Side-chain edits at the interface of a nanobody and a DUF3658 domain

An arginine on a target loop, able to offer both a positive charge and a long flank for packing, marks this site on a DUF3658 domain-containing protein from Pseudomonadota. The binder is a 119-residue nanobody, numbered sequentially rather than by an antibody scheme. All structures and binding outcomes here are computed, and none has been tested experimentally.

Target sequence: MDEDELPDPDPTPEQMRAFQALSPADIAEMDRRLLSHASTRFRKVAYVVGMSMMEKDDRFKGIFDIFFARRVAELVKAGRLESQGDLRRMRYSEVRLPEK

Starting nanobody: QVQLQESGGGLVQAGGSLRLSCAASGSTSGIFNVGWYRQAPGKLRELVAAIYSLGSTNYADSVKGRFTISRDNAKNTVYLQMNSLKAEDTAVYYCNAQKVSDGDFYDYWGQGTQVTVSS

The two are predicted to dock like this:
């Protein structure tokens, strides 16, 4: 299927520089938004990313969905989210909040 | 359900221009980006340009400076203005809308429109 062969695009150098210029407070806000849209049930990474980007301000102008997906992967590595599927494919992977 | 209808493809000489349109209808609330993808024979589908709900635009490096994505919210229509066309731009161009609603993600595709650039 065409959607199964559609990987997340690589960032351009300009996009990477914009992301790398984000402050620790900006990174924390990205993570807060992502976590706020997750639940204990698995949801698609693209859902969590899309909801985080539809918050109505321009704080992350120039920071595209692939960077929010990169933060999802970091949250999984940190144990703040659990995942299934390939996190490089946000359309086809899922995350949830860990249960305690 | 979202329906996407593409138009504006065709045959054009190198250096020429085309304008693609993607009209969205149906349940369009929750769409957070609309984009154009293209696929040439034997190649993977690739992002060409996207416009997000707050107006940010993202372009593939290969089309920067030549292509412009824009939208008319009153018409629920997104446009791709393609200038300085090259043979390597020959592909089927697909409109895509990504939507979040009801705890889920939806990925809608148009049927595609052929763009052929002759030298």
């Amino acid at each position: 299927m065409d959607e199964d062969e559609l990987p997340d695009p690589d960032p351009t150098p300009e996009q990477m520089r914009a992301f790398q210029a984000l402050s620790p407070a900006d990174i924390a806000e990205m993570d807060r938004r992502l976590l706020s849209h997750a639940s204990t049930r698995f949801r698609k990474v693209a859902y969590v990313v899309g909801m985080s980007m539809m918050e109505k301000d321009d704080r992350f102008k120039g920071i595209f969905d692939i960077f929010f997906a990169r933060r999802v992967a970091e949250l999984v590595k940190a144990g703040r989210l659990e995942s299934q599927g390939d996190l490089r494919r946000m359309r086809y992977s899922e995350v949830r909040l860990p249960e305690k | 359900q979202v329906q996407l209808q593409e138009s504006g493809g065709g045959l054009v000489q190198a250096g020429g221009s085309l304008r693609l349109s993607c009209a969205a209808s149906g349940s369009t609330s929750g769409i957070f980006n609309v984009g154009w993808y293209r696929q040439a024979p034997g190649k993977l589908r690739e992002l060409v340009a996207a416009i997000y709900s707050l107006g940010s635009t993202n372009y593939a490096d290969s089309v920067k400076g030549r292509f412009t994505i824009s939208r008319d919210n009153a018409k629920n229509t997104v446009y791709l203005q393609m200038n300085s066309l090259k043979a390597e731009d020959t592909a089927v161009y697909y409109c895509n809308a990504q939507k979040v609603s009801d705890g889920d993600f939806y990925d809608y595709w148009g049927q595609g429109t052929q763009v052929t650039v002759s030298s």

Initially, this arginine, target Arg91, forms hydrogen bonds with binder Tyr37 and Asn96 and a salt bridge with Asp107. The binder's CDR1 and CDR3 lie against a helix spanning target Ala46 to Met54, while CDR2 covers target Met53, Phe64 and Asp65. Each candidate is built on the running best, at first the starting nanobody, and compared with it.

Candidate 1. S56A/Q98Y alters Ser56 in CDR2, which grazes target Lys61, Gly62 and Phe64, and Gln98 in CDR3, which grazes target Asp65 and Arg91. Engineered into the running best, the pair is predicted to loosen binding greatly. No reliable pose emerges. Tyrosine may be too bulky beside Arg91, but the edits cannot be judged separately.

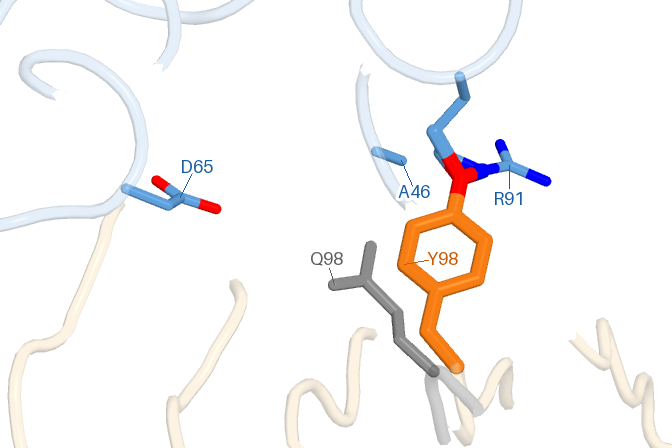
Q98Y near target Ala46, Asp65 and Arg91, with the old side chain gray, the new one orange and target residues blue. In every panel, a dashed line is a polar contact in that particular model; the description keeps to bonds found in a majority of the models.

Candidate 2. V100I/D104N changes CDR3, where Val100 packs against target Tyr47, Gly50 and Met51 and Asp104 brushes Tyr47. The variant is predicted to be strongly affinity-lowering. Its placement is uncertain. Valine may already fill the space over the helix, and losing the aspartate's charge could also matter.

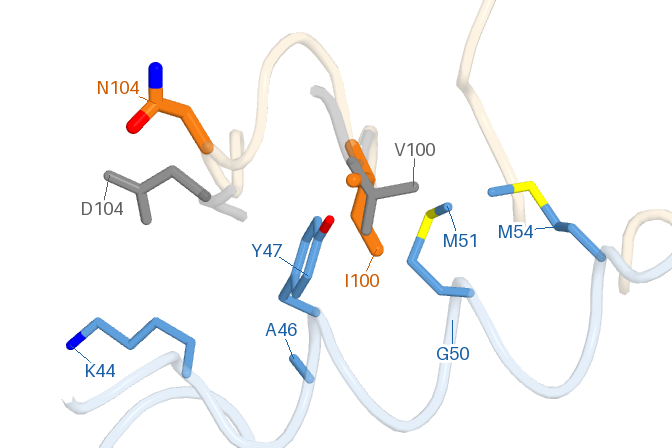
V100I/D104N beside target Lys44, Tyr47, Gly50 and Met51.

Candidate 3. T57W/S101W replaces CDR2 Thr57, in marginal contact with target Phe64, and CDR3 Ser101, in marginal contact with target Tyr47. Applied to the running best, it yields a looser predicted binder. The model cannot settle on a pose, so contacts offer no explanation.

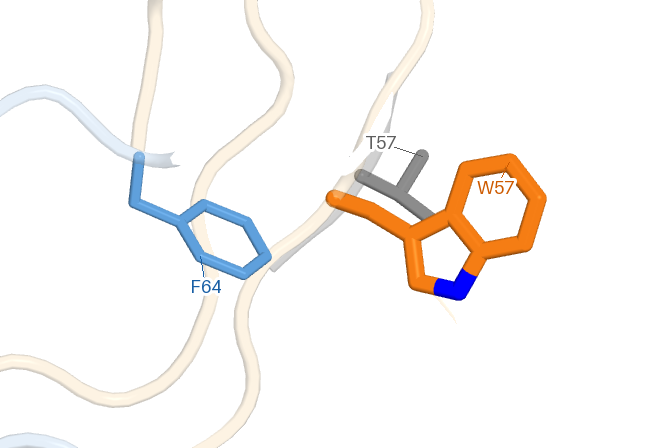
T57W next to target Phe64.

Candidate 4. S53T/F105V edits CDR2 Ser53, which skims target Met54, and CDR3 Phe105, which rests on target Lys44, Ala46, Tyr47 and Arg91. These edits weaken modelled binding. No dependable complex results; plausibly, valine cannot span the surface that the aromatic ring covers.

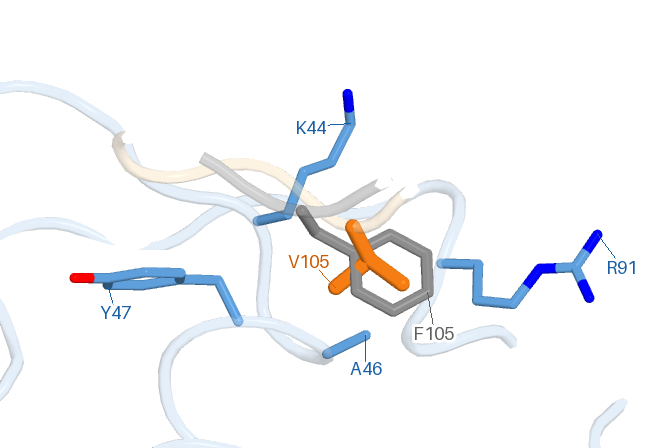
F105V among target Lys44, Ala46, Tyr47 and Arg91.

Candidate 5. G30S/Q98R alters CDR1 Gly30, at the edge of target Met54, and Gln98, near target Asp65 and Arg91. The computed effect is strongly affinity-lowering. The pose is unresolved, though repulsion between the new arginine and target Arg91 is a reasonable suspicion.

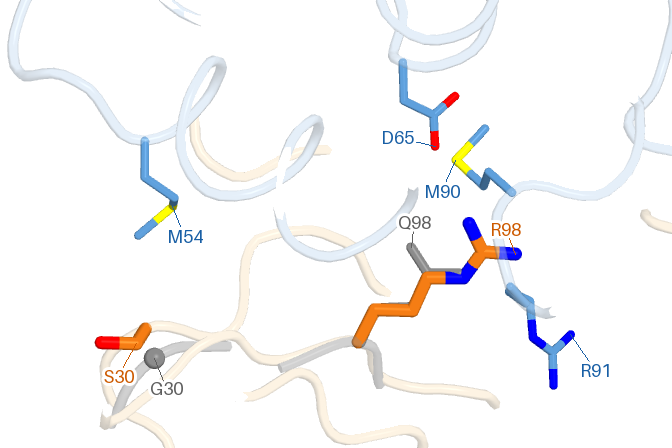
G30S/Q98R with target Met54, Asp65, Met90 and Arg91.

Candidate 6. S56L/S101A replaces the serines that lightly touch target Lys61, Gly62 and Phe64 (position 56) and Tyr47 (position 101). The result is a tighter predicted binder, and it becomes the running best. Binder Leu56 packs on target Gly62 and Phe64, while Ala101 still only brushes Tyr47. Hydrophobic burial against the phenylalanine is the likelier source of the gain, although neither edit is tested alone.

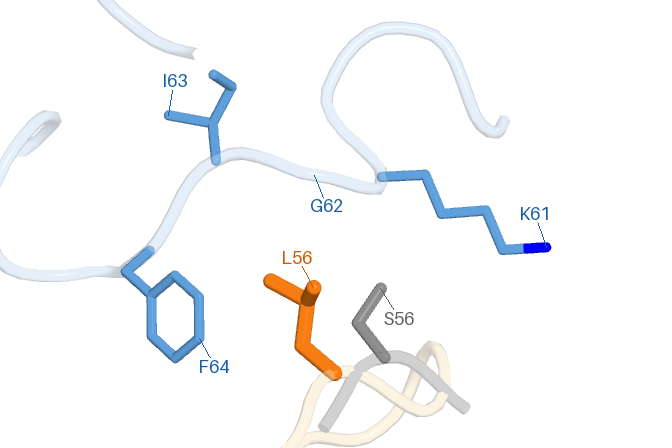
S56L against target Lys61, Gly62, Ile63 and Phe64.

Candidate 7. T57V/F105N changes Thr57, on the fringe of target Phe64, and Phe105, seated between target Arg91 and the start of the helix. Introduced into the running best, the pair is expected to loosen binding sharply. No trustworthy pose is found. A small polar amide is probably a poor substitute for the ring's broad nonpolar face.

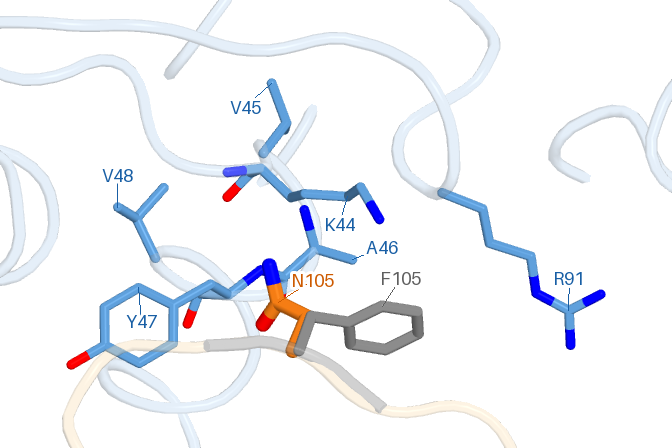
F105N laid onto the earlier design's pose, near target Lys44, Ala46, Tyr47 and Arg91.

Candidate 8. G103L/F105I replaces CDR3 Gly103, which grazes target Arg41, Arg43 and Tyr47, together with the closely packed Phe105. The variant is strongly affinity-lowering in the prediction and has no well-defined pose. Hydrophobicity alone may be insufficient at 105, although each replacement of the ring comes with another edit.

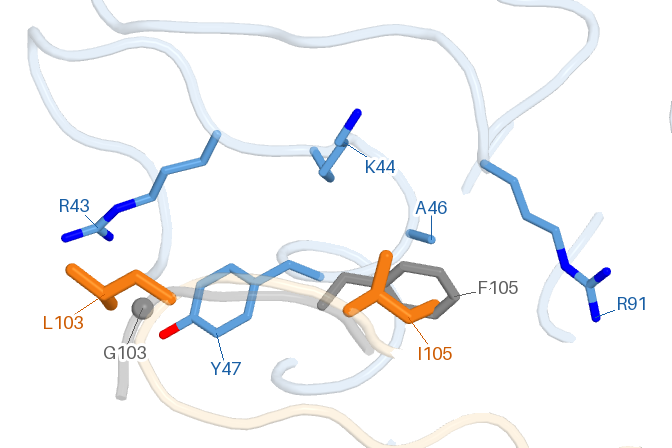
G103L/F105I near target Arg43, Lys44, Ala46, Tyr47 and Arg91.

Candidate 9. G30T/G103N gives side chains to the glycines bordering target Met54 (position 30) and Arg41, Arg43 and Tyr47 (position 103). It yields a looser binder in the model. Binder Asn103 packs against target Arg43 and hydrogen-bonds to it, while Thr30 remains peripheral. The added contacts do not explain the loss; either loop may need a backbone conformation that glycine adopts more easily.

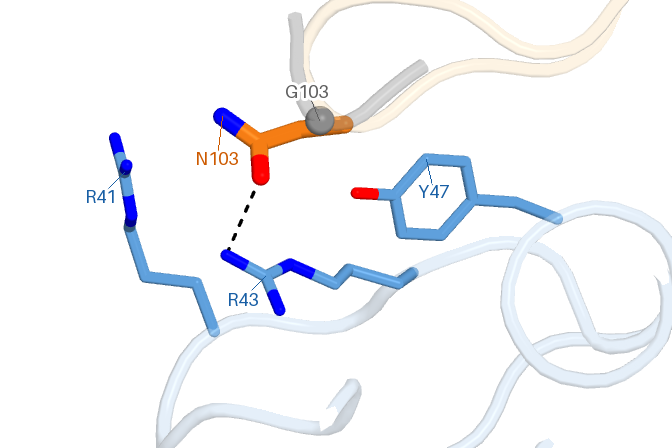
G103N beside target Arg41, Arg43 and Tyr47.

Candidate 10. F32W/S53P edits CDR1 Phe32, which lies on target Gly50 and Met54, and Ser53, which skims Met54. Together they tighten predicted binding, and both enter the running best. Binder Trp32 keeps the phenylalanine's contacts and extends to target Met53 and Asp65, while Pro53 packs on Met53. The larger ring likely exploits the room left by target Gly50, and proline may stiffen CDR2, but their shares are unknown.

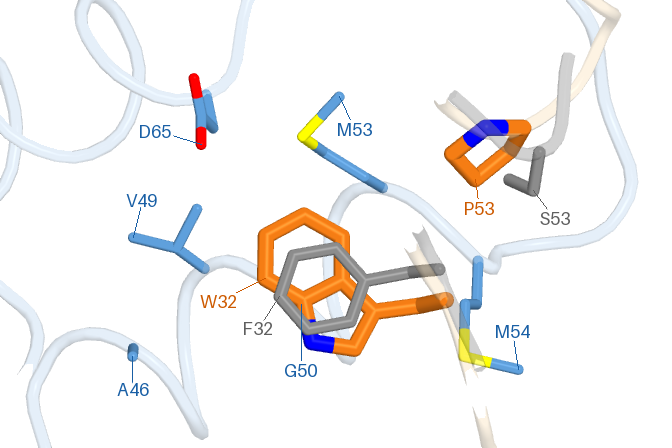
F32W/S53P over target Gly50, Met53, Met54 and Asp65.

Candidate 11. N33R/Q98E changes CDR1 Asn33, which has no persistent target contact, and Gln98, now lightly touching target Ala46 and Arg91. The variant is predicted to be strongly affinity-enhancing and becomes the running best. Binder Glu98 packs on target Arg91 and forms a salt bridge with it, whereas binder Arg33 brings a like charge close to Arg91. Binder Pro53 gains packing on target Met54, and Gly103 gains a backbone-to-backbone hydrogen bond with target Lys44. Binder Tyr37 and Asn96 lose their hydrogen bonds to Arg91, and Tyr37 leaves target Leu6. Charge pairing is the likeliest benefit, consistent with the losses accompanying tyrosine and arginine at 98, though the role of Arg33 is unresolved.

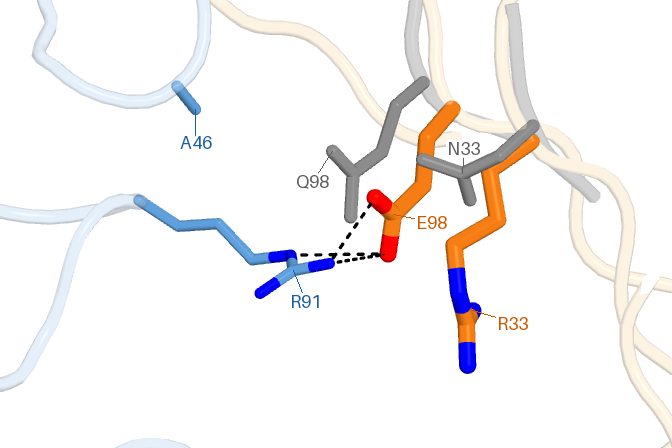
N33R/Q98E near target Ala46 and Arg91.

Candidate 12. G103Y/D104N alters Gly103, whose backbone bonds to target Lys44, and Asp104, which brushes target Lys44 and Tyr47. It yields a looser predicted binder. Binder Tyr103 retains the backbone bond and adds packing on target Arg43 and Tyr47, while Asn104 stays marginal. Contacts do not account for the decline, which might reflect loop strain or the removal of negative charge near a basic patch.

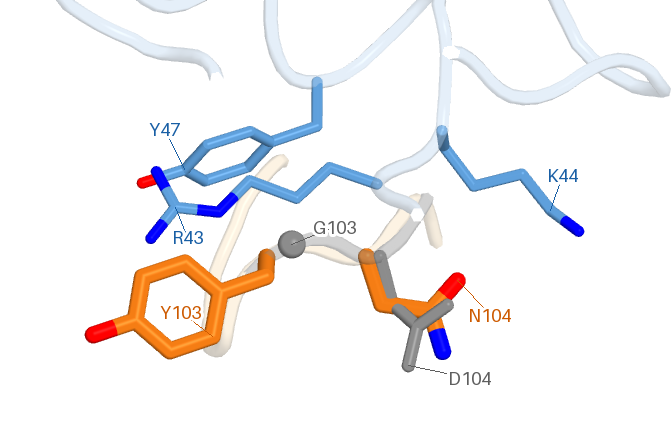
G103Y/D104N beside target Arg43, Lys44 and Tyr47.

Candidate 13. Y52H/D104K replaces CDR2 Tyr52, packed on target Met53, Phe64 and Asp65, and Asp104, at the margin of target Lys44 and Tyr47. In the running best, these edits greatly loosen modelled binding. Binder His52 keeps Met53 and Asp65, hydrogen-bonding to the latter, but loses Phe64; Lys104 only grazes Tyr47. Binder Arg33 gains a salt bridge to target Asp65, among other new contacts, yet the backbone bond to target Lys44 and some helix packing disappear. The smaller ring and the reversed charge may both contribute.

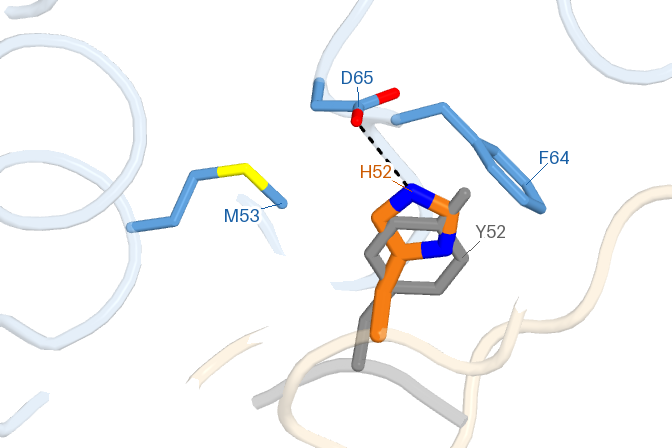
Y52H among target Met53, Phe64 and Asp65.

Candidate 14. G30K/G103R puts positive charges in place of Gly30, near target Met54, and Gly103, bonded to the backbone of target Lys44. The variant is computed to be strongly affinity-lowering. Binder Lys30 remains peripheral, while Arg103 packs against the like-charged target Arg43 and loses the backbone bond. Binder Pro53 leaves target Met53 and Met54, despite gains elsewhere that include a salt bridge from binder Arg45 to target Glu5. Repulsion may add to a broader preference for glycine, since every candidate with a side chain at 30 or 103 fares worse.

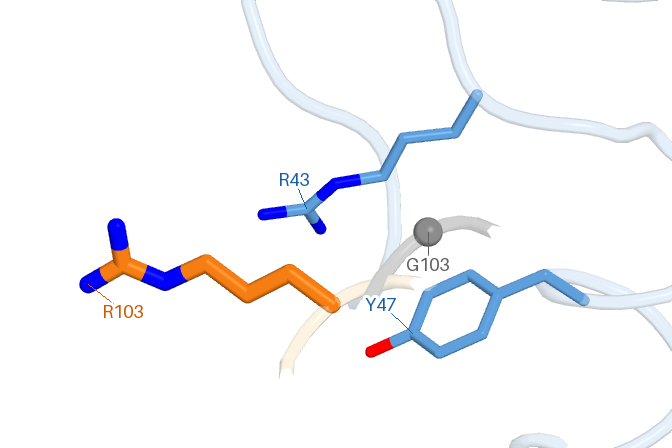
G103R next to target Arg43 and Tyr47.

Candidate 15. L56S/D102G changes Leu56, packed on target Gly62 and Phe64, and CDR3 Asp102, which skims target Tyr47. It yields a much looser predicted binder. Binder Ser56 still packs on Phe64 and hydrogen-bonds to the Gly62 backbone, Tyr52 gains a hydrogen bond to target Asp65, and Gly102 has no lasting contact. The new bonds may not repay the lost hydrophobic bulk, in keeping with candidate 6, though removing Asp102 could also be costly.

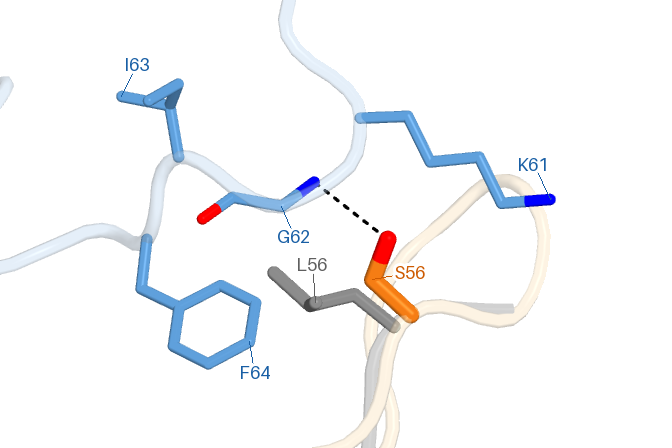
L56S against target Lys61, Gly62, Ile63 and Phe64.

Candidate 16. P53L/T57L replaces Pro53, which rests on target Met53 and Met54, and Thr57, which grazes target Phe64. The pair is predicted to loosen binding markedly. Binder Leu53 keeps only Met54, and Leu57 remains marginal. Binder Leu54 leaves target Asp58 and the backbone bond to target Lys44 is lost, despite new polar contacts with target Asp65. Proline may hold CDR2 in a shape that leucine does not, although every candidate edited at 57 also loses ground.

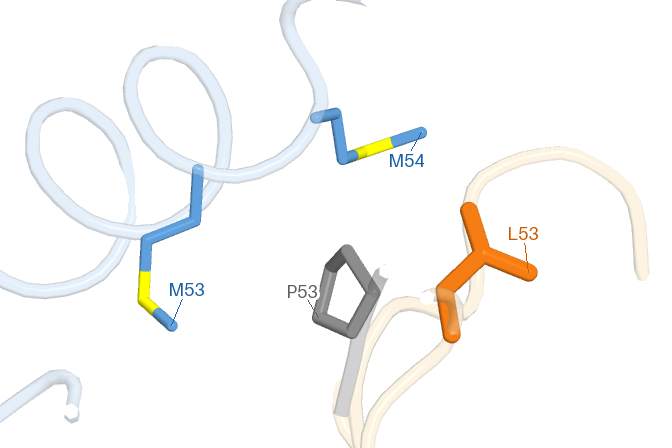
P53L beside target Met53 and Met54.

The best design overall is candidate 11, carrying F32W/N33R/S53P/S56L/Q98E/S101A. Its interface is modelled with confidence, and its predicted binding is far stronger than that of the starting nanobody.

Final nanobody: QVQLQESGGGLVQAGGSLRLSCAASGSTSGIWRVGWYRQAPGKLRELVAAIYPLGLTNYADSVKGRFTISRDNAKNTVYLQMNSLKAEDTAVYYCNAEKVADGDFYDYWGQGTQVTVSS

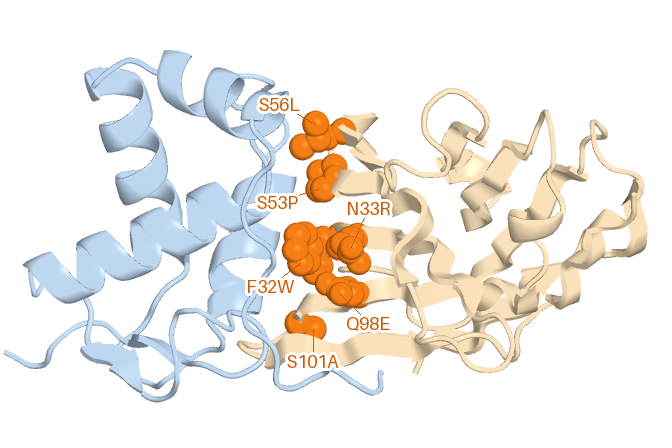
The final complex, with the target pale blue, the binder pale orange and side chains that differ from the start shown as orange spheres.

Although all edits are tested in pairs, the predictions favor a consistent arrangement. Target Arg91 is best met by a glutamate at binder position 98, with Phe105 packing against it and against target Lys44 and Ala46. The target helix suits a compact valine at 100, over Tyr47, Gly50 and Met51, and a large tryptophan at 32 with proline at 53, over Met53 and Met54. Target Phe64 suits aromatic and hydrophobic cover from Tyr52 and Leu56, supported by Asn58. Glycine is favored at 103, where the binder backbone meets target Lys44.

The predictions disfavor smaller, nonaromatic residues at 105, positive charge at 98, 103 or 104, and, less certainly, replacing Gly30, Thr57 or the CDR3 aspartates at 102 and 104. Added hydrogen bonds or packing at the rim do not by themselves make a better modelled binder.